Researcher: The target is a bacterial 8-oxo-dGTP diphosphatase: MNTLVVTAALIAKGGRLLVAQRESKDDWGLYWEFPGGKMEEDEGPEECIKRELQEELGINVEIEGIRQAVFKRYKGFNILLLAYKCRIKDGIPRAVGCREVKWVKQEELKDLQMPPADEEIRERILQEGLWDLDVA

The starting design is a nanobody: DVQLVESGGGLVQAGGSLGLSCAASGTSFSGMLVGWYRQAPGKQREMVATSTSNGKTNYADSAKGRFTISRDNAKNTVYLQMNSLKPEDTAVYYCNYWDEAAEYVDNKYWGQGTQVTVSS

Folding the sequences together gives this model.
């Protein structure tokens, strides 16, 4: 049984968290997510997150550590989602490979329509507060 | 094999209403994201409405307030009630069902589509 590794970036600035909206044509169209994606063959998780953020948002990031690991069982496969705390090293986030990007406060975050794995990450952040991401 | 059959399409006057349904066989909607997408000729397919396994709904701005998605897990059927139809709603409407992790795997299913035509 295969376990797919998926990455997500938790990027906080000024008490806000960076989220991206999927394009209407895509699976989960118009849902909001933490930027990231599936790890490809021959790359590590940190390489994956750097590649995905450049592709989706046009930014370079520095990884500050893993914040959360989410394991999900599905029929025929598993997903290991690795949520990394990241800092923008270069660039300003733009919607290059997604429909929209925005910086959201905790109140707005709780009301976003997100896929279930992202909801689990969001729930942990809401319990622990954005403060730990911004100042740690 | 999973099969999805859309029905309820047709010709309707602007301002009218139309109800679409999509019945699934070979799978269960329980635990699945279900949705309606549409595609007009020469345009990209676009999301219209989705319903998660726990019943949360999401709508495109063009559908909000006019369209309602609902699901009946016991009948393995998803519905799209379309009110206040406009000529710009003319498209082939597709239902689809995904495992909620469908982004990461090829485990998504599409119907053949049903034509909706809205005359002025």
């Amino acid at each position: 049984m295969n376990t797919l590794v998926v990455t997500a970036a938790l990027i906080a600035k000024g008490g806000r968290l960076l989220v991206a909206q999927r394009e209407s044509k895509d699976d989960w169209g118009l849902y909001w997510e933490f930027p990231g994606g599936k790890m490809e063959e021959d790359e590590g998780p940190e390489e994956c997150i750097k590649r995905e953020l450049q592709e989706e948002l046009g930014i370079n990031v520095e990884i500050e550590g893993i914040r959360q690991a989410v394991f999900k069982r599905y029929k025929g496969f598993n997903i290991l989602l690795l949520a990394y705390k990241c800092r923008i090293k270069d660039g300003i986030p733009r919607a290059v490979g997604c429909r929209e990007v925005k910086w959201v406060k905790q109140e707005e975050l709780k009301d976003l329509q997100m896929p279930p794995a992202d909801e689990e990450i969001r729930e942990r952040i809401l319990q622990e507060g954005l403060w730990d991401l911004d100042v740690a | 094999d999973v099969q999805l059959v859309e029905s309820g399409g047709g010709l309707v006057q602007a301002g009218g209403s139309l109800g679409l349904s999509c019945a699934a066989s070979g799978t269960s909607f329980s635990g699945m994201l279900v949705g309606w997408y549409r595609q007009a000729p020469g345009k990209q397919r676009e999301m219209v409405a989705t319903s998660t396994s726990n019943g949360k709904t999401n709508y495109a701005d063009s559908a909000k307030g006019r369209f309602t998605i609902s699901r009946d897990n016991a009948k393995n059927t998803v519905y799209l009630q379309m009110n206040s139809l406009k000529p710009e709603d003319t498209a082939v409407y597709y239902c689809n069902y995904w495992d909620e992790a469908a982004e990461y795997v090829d485990n998504k299913y599409w119907g053949q589509g049903t034509q909706v035509t809205v005359s002025s």

Numbering is sequential along each chain, without an antibody scheme. How does the nanobody sit?

Modeller: All structures and binding effects here are computed, not measured. Binder framework residues Tyr37, Gln44, Arg45 and Met47 lie along the target loop from Ser24 to Leu30. CDR1 touches target Trp28, and CDR2 meets target Tyr31, Gln113 and Glu119. CDR3 spans target Asp27 and Trp28, a charged site around target Arg22 and Glu33, and a hydrophobic patch including target Val6, Phe77 and Ile79.

Researcher: Take binder Lys56 to Arg and Asn58 to Glu. The lysine forms a salt bridge with target Glu119, near target Arg122; the asparagine rests against target Tyr31 and Gln113.

Modeller: This mutant is a far poorer predicted binder, with no reliable pose. A bulkier cation near Arg122 or a new charge against Tyr31 may be responsible.

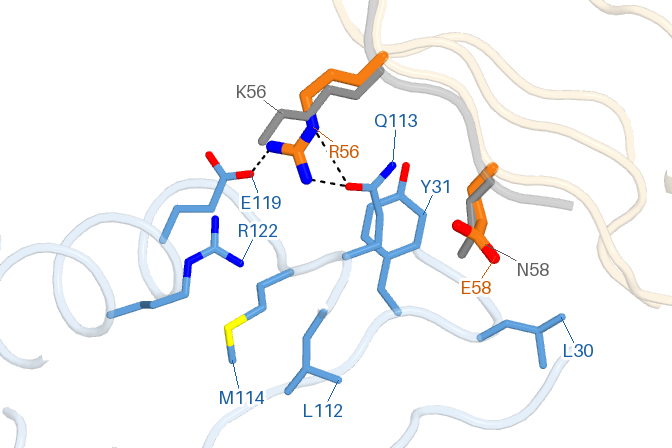
Lys56 to Arg and Asn58 to Glu near target Tyr31, Gln113 and Glu119, with old side chains gray, new ones orange and target residues blue. In every panel, a dashed line is a polar contact in that particular model; a bond that most other predictions lack is treated as absent in the text.

Researcher: What about Leu33 to Val with Tyr104 to Glu? The leucine touches target Trp28; the tyrosine contacts target Val6, Lys38 and Ile79.

Modeller: It is predicted to bind far more weakly. Its placement is uncertain, but a carboxylate probably suits that largely hydrophobic patch badly.

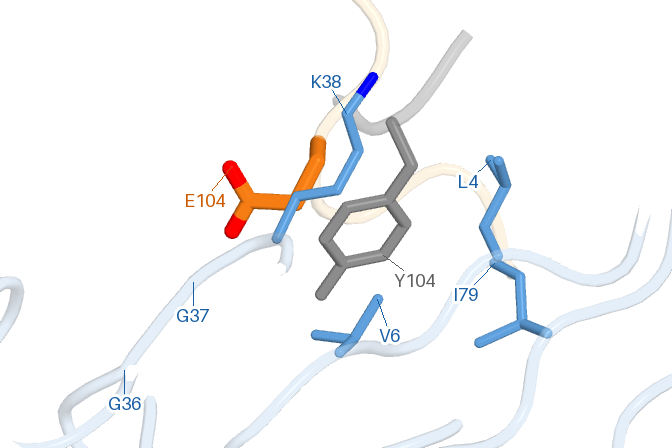
Tyr104 to Glu, overlaid on the earlier pose, near target Val6, Lys38 and Ile79.

Researcher: And Leu33 to Ile with Tyr104 to Phe, starting from those same contacts?

Modeller: Predicted binding is about unchanged, so the starting design remains the incumbent. Ile33 keeps target Trp28, while Phe104 keeps target Val6 and Ile79 and trades Lys38 for Ala117. Preserved hydrophobic character seems sufficient, although some CDR3 polar contacts disappear.

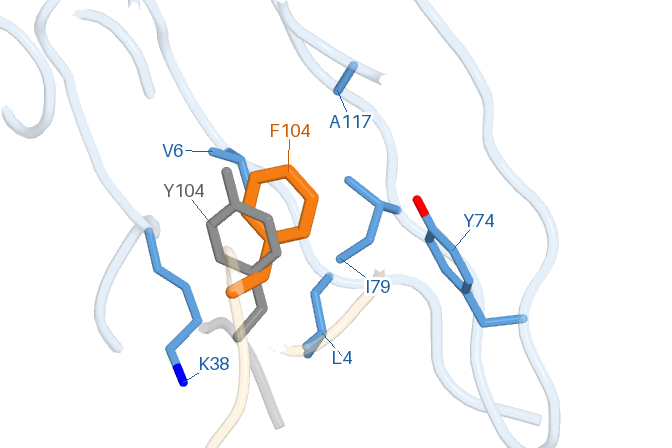
Tyr104 to Phe near target Val6, Ile79 and Ala117.

Researcher: Consider Ala102 to Lys and Lys108 to Arg. The alanine grazes target Asp27, which forms a salt bridge with Lys108.

Modeller: That gives a much poorer predicted binder, without a dependable pose. Two long cations might crowd Asp27 despite their complementary charge.

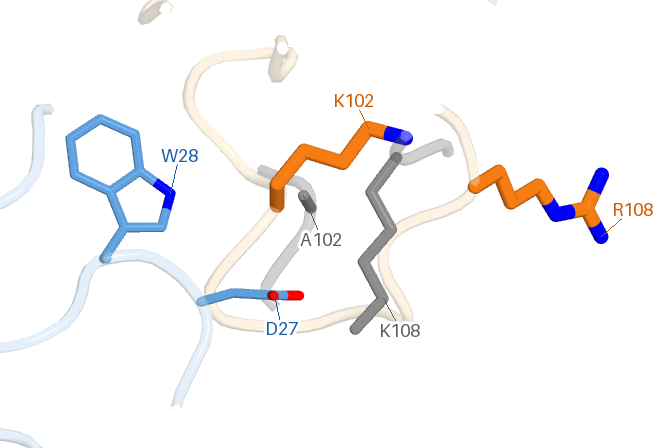
Ala102 to Lys and Lys108 to Arg near target Asp27 and Trp28.

Researcher: What of Leu33 to Ile with Val105 to Asp? The old residues touch target Trp28 and Phe77, respectively.

Modeller: The mutant is predicted to bind far more weakly and cannot be placed confidently. Ile33 is tolerated alongside Phe104, so suspicion falls on putting aspartate against a nonpolar ring.

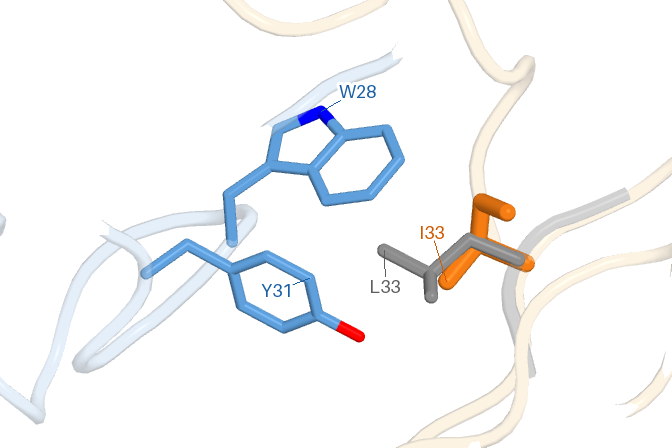
Leu33 to Ile near target Trp28 and Tyr31.

Researcher: How about Glu103 to Lys and Tyr104 to Trp? The glutamate pairs with target Arg22 and lies near target Glu33; the tyrosine contacts target Val6, Lys38 and Ile79.

Modeller: This is a better predicted binder and becomes the incumbent. Lys103 forms salt bridges with target Glu33 and Asp118 and leans on target Trp28, while Trp104 retains Val6 and Ile79. Turning repulsion into attraction plausibly helps, though neither substitution is isolated.

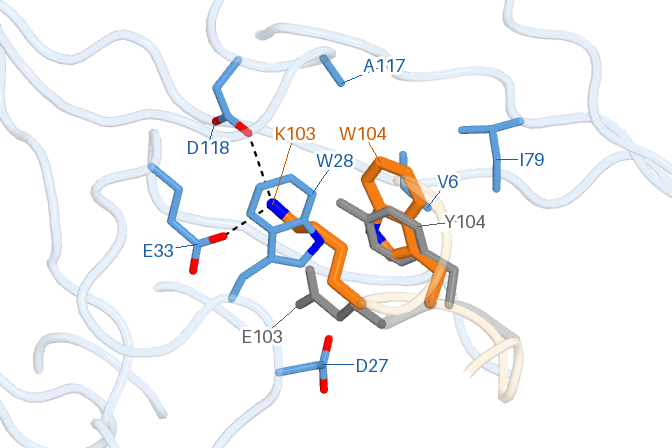
Glu103 to Lys and Tyr104 to Trp near target Val6, Glu33, Ile79 and Asp118.

Researcher: Take Thr52 to Ala with Ala102 to His. The threonine brushes target Trp28 and Tyr31; Ala102 rests on target Asp27.

Modeller: It is predicted to bind more weakly than the incumbent. Ala52 has no stable contact, His102 meets target Phe77, and binder Lys108 loses its salt bridge to Asp27. Loosening that loop may explain the decline.

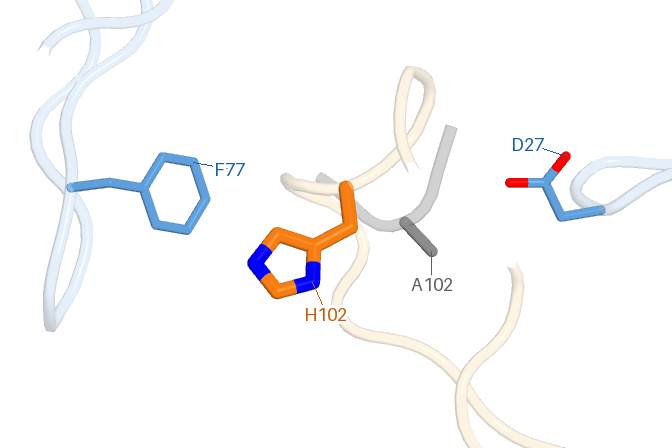
Ala102 to His near target Asp27 and Phe77.

Researcher: And Ala102 to Ser with Trp104 to Tyr? The alanine touches target Asp27, the tryptophan target Val6 and Ile79.

Modeller: The result is a poorer predicted binder. Ser102 hydrogen-bonds to Asp27, and Tyr104 keeps both partners while adding a backbone hydrogen bond to target Lys38. Binder Tyr37 loses its bond to target Gly29, but the contacts offer no clear explanation.

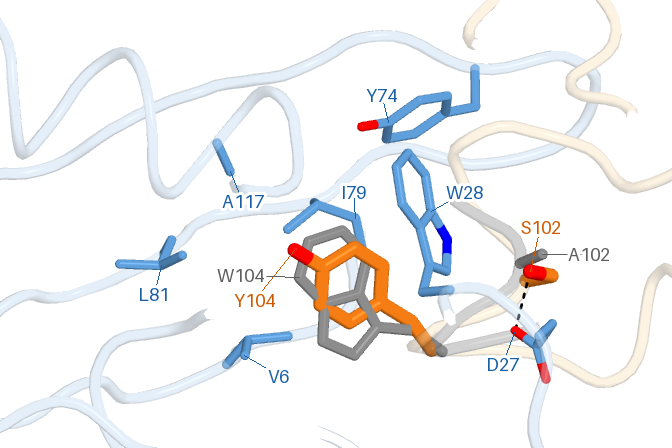
Ala102 to Ser and Trp104 to Tyr near target Val6, Asp27 and Ile79.

Researcher: Suppose that same Trp104 to Tyr accompanies Trp98 to Leu. Trp98 lies against target Trp28.

Modeller: Predicted binding stays about level, and the incumbent stands. Leu98 still touches Trp28, and Tyr104 again engages target Val6, Ile79 and Lys38. Position 98 apparently does not need a large ring.

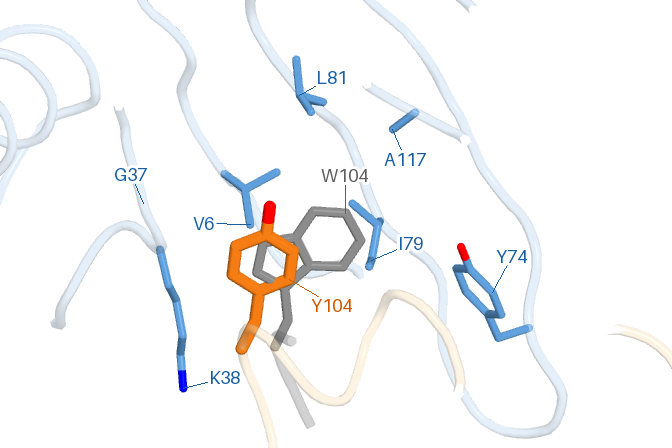
Trp104 to Tyr near target Val6, Lys38 and Ile79.

Researcher: What about Asn58 to Leu with Ala102 to Ser? The asparagine contacts target Tyr31 and Gln113, the alanine target Asp27.

Modeller: This mutant is predicted to bind more tightly, and both substitutions carry forward. Leu58 adds target Leu30 to its partners, and Ser102 hydrogen-bonds to Asp27. Since Ser102 also appears in a poorer mutant, the extra hydrophobic packing is the likelier contributor.

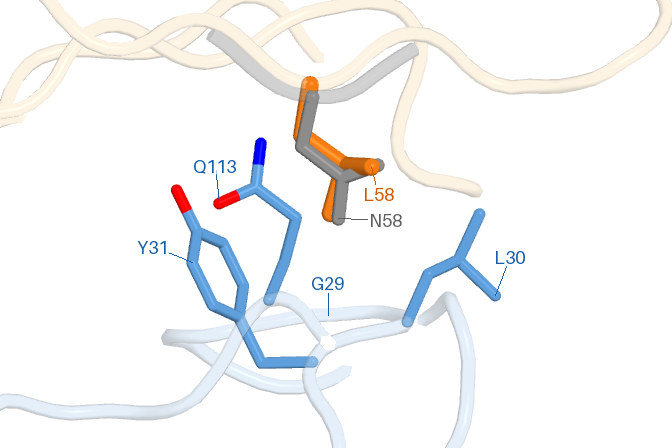
Asn58 to Leu near target Leu30, Tyr31 and Gln113.

Researcher: Consider Trp98 to Asn, Ala101 to Ser and Lys108 to Ser. On the target, the tryptophan touches Trp28, the alanine Tyr74 and Phe77, and the lysine Asp27.

Modeller: Together they make a better predicted binder, the new incumbent. Asn98 hydrogen-bonds to Trp28 and Ser108 to Asp27, while Ser101 keeps both rings. Binder Asn96, Asp99 and Glu100 gain hydrogen bonds to target Asp27, Trp28 and Ala117, respectively, although Ser102 loses its own. Smaller polar residues at 98 and 108 may let CDR3 settle closer.

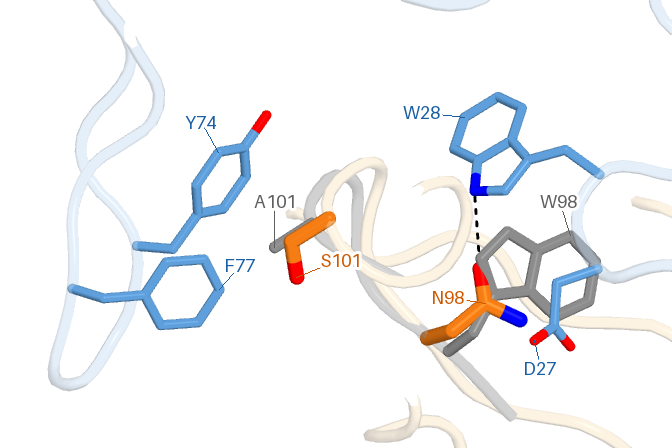
Trp98 to Asn and Ala101 to Ser near target Trp28, Tyr74 and Phe77.

Researcher: And Asp99 to Ser with Lys103 to Ala? The aspartate touches target Tyr74 and makes a backbone hydrogen bond to target Trp28; the lysine pairs with target Glu33 and Asp118.

Modeller: That mutant is predicted to bind far more weakly. Ser99 only skims the target, Ala103 contacts target Arg22 and Trp28, and the bonds from binder Asn96 to Asp27 and Glu100 to Ala117 vanish. Losing the salt bridges probably contributes.

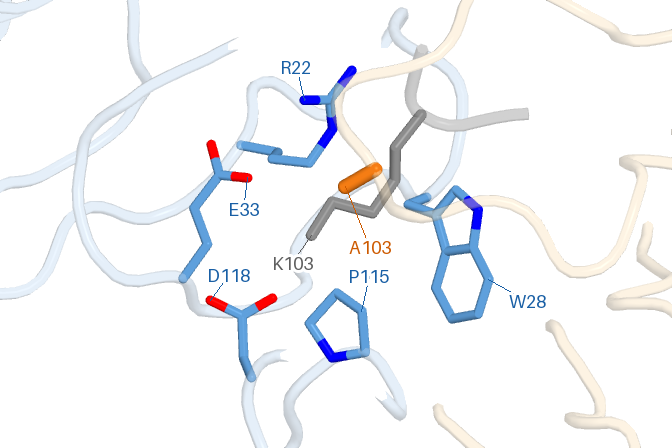
Lys103 to Ala near target Arg22, Glu33 and Asp118.

Researcher: Take Ser101 to Arg and Ser102 to Gly. The first serine rests on target Tyr74 and Phe77, the second on target Asp27.

Modeller: It is a poorer predicted binder. Arg101 engages Tyr74 but not Phe77, Gly102 has no lasting contact, and binder Asp99 loses its partners. Added bulk beside a flexible glycine may unsettle CDR3.

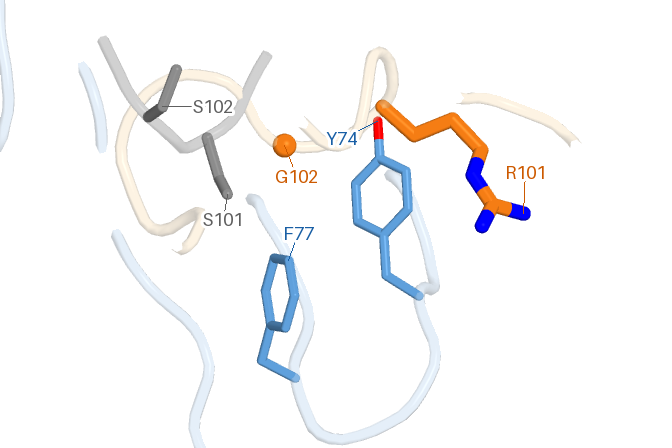
Ser101 to Arg and Ser102 to Gly near target Tyr74 and Phe77, with the old binder overlaid on the new pose.

Researcher: What of Leu58 to Glu, Trp104 to Arg and Ser108 to Asp? On the target, the leucine meets Leu30, Tyr31 and Gln113, the tryptophan Val6 and Ile79, and the serine Asp27.

Modeller: A far poorer predicted binder results, with no trustworthy pose. Charges on two hydrophobic patches and an acid facing Asp27 could each be costly.

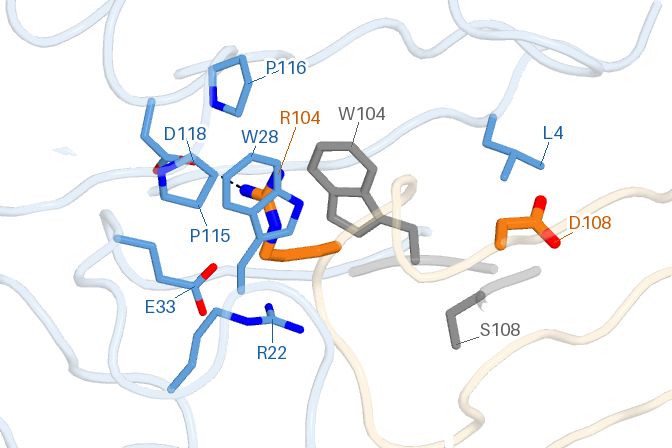
Trp104 to Arg and Ser108 to Asp, with target Arg22, Trp28, Glu33 and Asp118.

Researcher: How about Asp99 to Val, Glu100 to Tyr and Trp104 to Asp? On the target, Asp99 engages Trp28 and Tyr74, Glu100 hydrogen-bonds to Tyr74 and Ala117, and Trp104 covers Val6 and Ile79.

Modeller: The combination is predicted to bind much more weakly. Val99 hardly reaches Tyr74, and Tyr100 takes over target Tyr74 and Phe77 from binder Ser101. Asp104 leaves the hydrophobic patch for target Lys38, near target Glu52. Lost packing and charge repulsion are plausible causes.

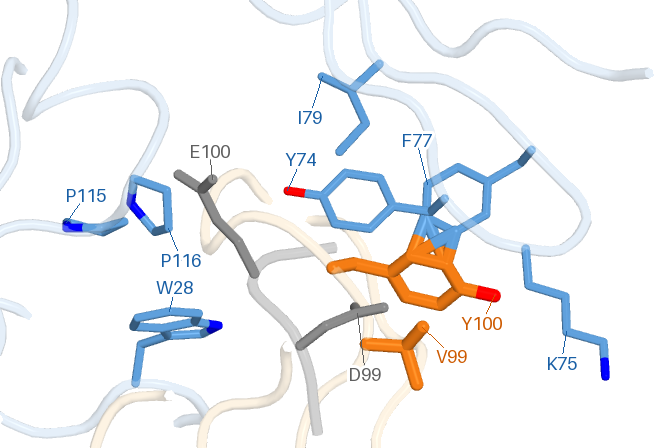
Asp99 to Val and Glu100 to Tyr near target Trp28, Tyr74 and Phe77.

Researcher: Consider Thr50 to Phe, Leu58 to Tyr and Ser101 to Val. On the target, the threonine hydrogen-bonds to Tyr31, the leucine touches Leu30, Tyr31 and Gln113, and the serine meets Tyr74 and Phe77.

Modeller: This is a much poorer predicted binder. Phe50 contacts target Trp28, Gly29 and Tyr31 without the hydrogen bond, Tyr58 retains only Gln113, and Val101 keeps its partners. Two new rings may overcrowd the surface around Tyr31.

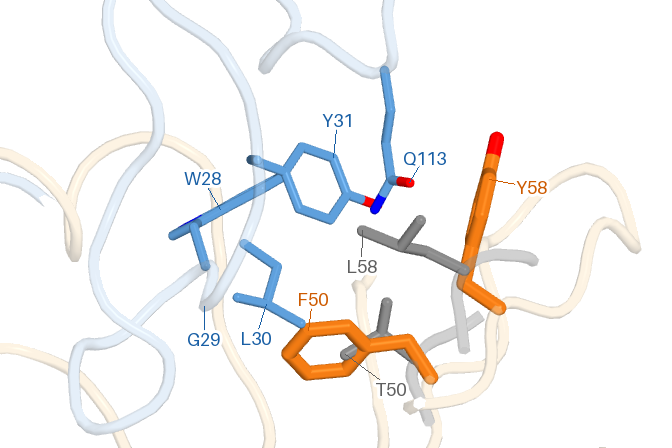
Thr50 to Phe and Leu58 to Tyr near target Leu30, Tyr31 and Gln113.

Researcher: And Ser101 to Gly, Lys103 to Glu and Trp104 to Tyr? On the target, the serine touches Tyr74 and Phe77, the lysine pairs with Glu33 and Asp118, and the tryptophan covers Val6 and Ile79.

Modeller: It is predicted to bind more weakly. Gly101 makes only glancing contacts, and Glu103 sits near Asp118 with the salt bridges gone. Tyr104 keeps its packing and hydrogen-bonds to Asp118, perhaps partly offsetting the repulsion.

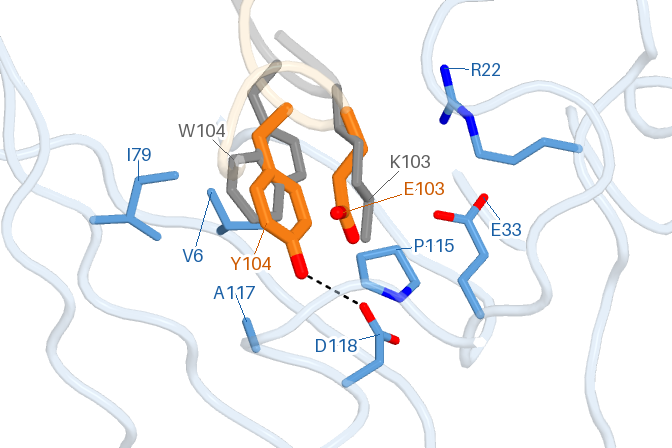
Lys103 to Glu and Trp104 to Tyr near target Val6, Glu33 and Asp118.

Researcher: What about Thr50 to Leu with Val105 to Tyr? The threonine hydrogen-bonds to target Tyr31; the valine touches target Phe77.

Modeller: The mutant is a poorer predicted binder. Leu50 adds contact with target Trp28, and Tyr105 with target Leu4, but the Tyr31 hydrogen bond disappears, as does binder Asn96's bond to target Asp27. Extra packing seemingly fails to repay those losses.

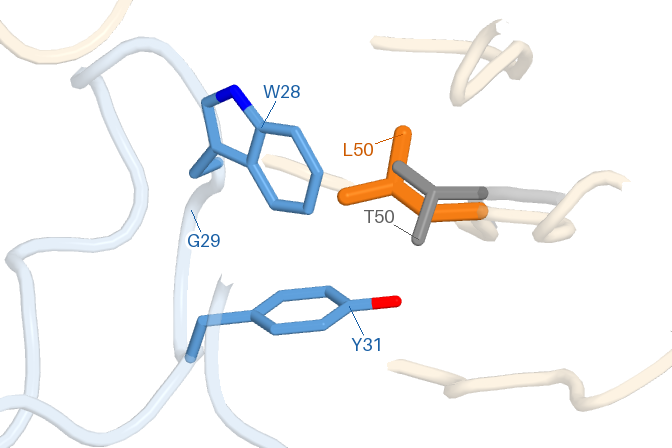
Thr50 to Leu near target Trp28, Gly29 and Tyr31.

Researcher: Which design is best overall?

Modeller: The incumbent, a far better predicted binder than the start, with a confidently modelled interface. It carries Asn58 to Leu, Trp98 to Asn, Ala101 to Ser, Ala102 to Ser, Glu103 to Lys, Tyr104 to Trp and Lys108 to Ser.

Its sequence is: DVQLVESGGGLVQAGGSLGLSCAASGTSFSGMLVGWYRQAPGKQREMVATSTSNGKTLYADSAKGRFTISRDNAKNTVYLQMNSLKPEDTAVYYCNYNDESSKWVDNSYWGQGTQVTVSS

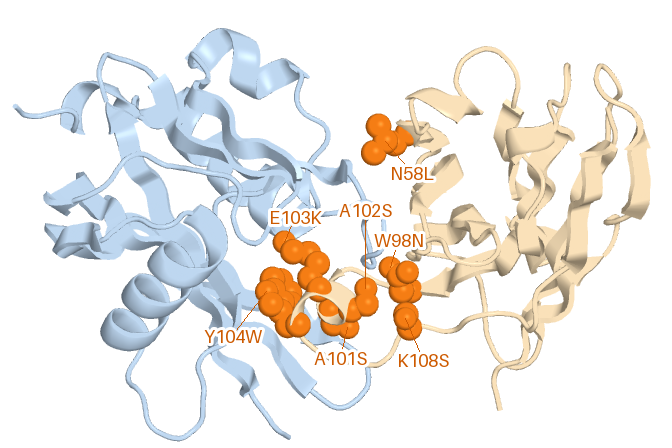
The final complex, with the target pale blue, the binder pale orange and side chains that differ from the start as orange spheres.

Researcher: What does this target want from a binder?

Modeller: Because the substitutions come in groups, individual preferences are inferences. With the framework holding the target's Ser24 to Leu30 loop, the predictions favor lysine at binder position 103 for target Glu33 and Asp118, an aromatic at 104 for target Val6 and Ile79, leucine at 58 for target Leu30 and Tyr31, and valine at 105 for target Phe77.

They also favor compact polar residues: Thr50 for target Tyr31, Asn98 for target Trp28, and Asn96 and Ser108 for target Asp27. Binder Asp99 and Glu100 supply further hydrogen bonds, with small side chains at 101 and 102. The predictions disfavor acids at 58, 104 and 105, bulk at 50, 101 and 102, and removing the positive charge at 103.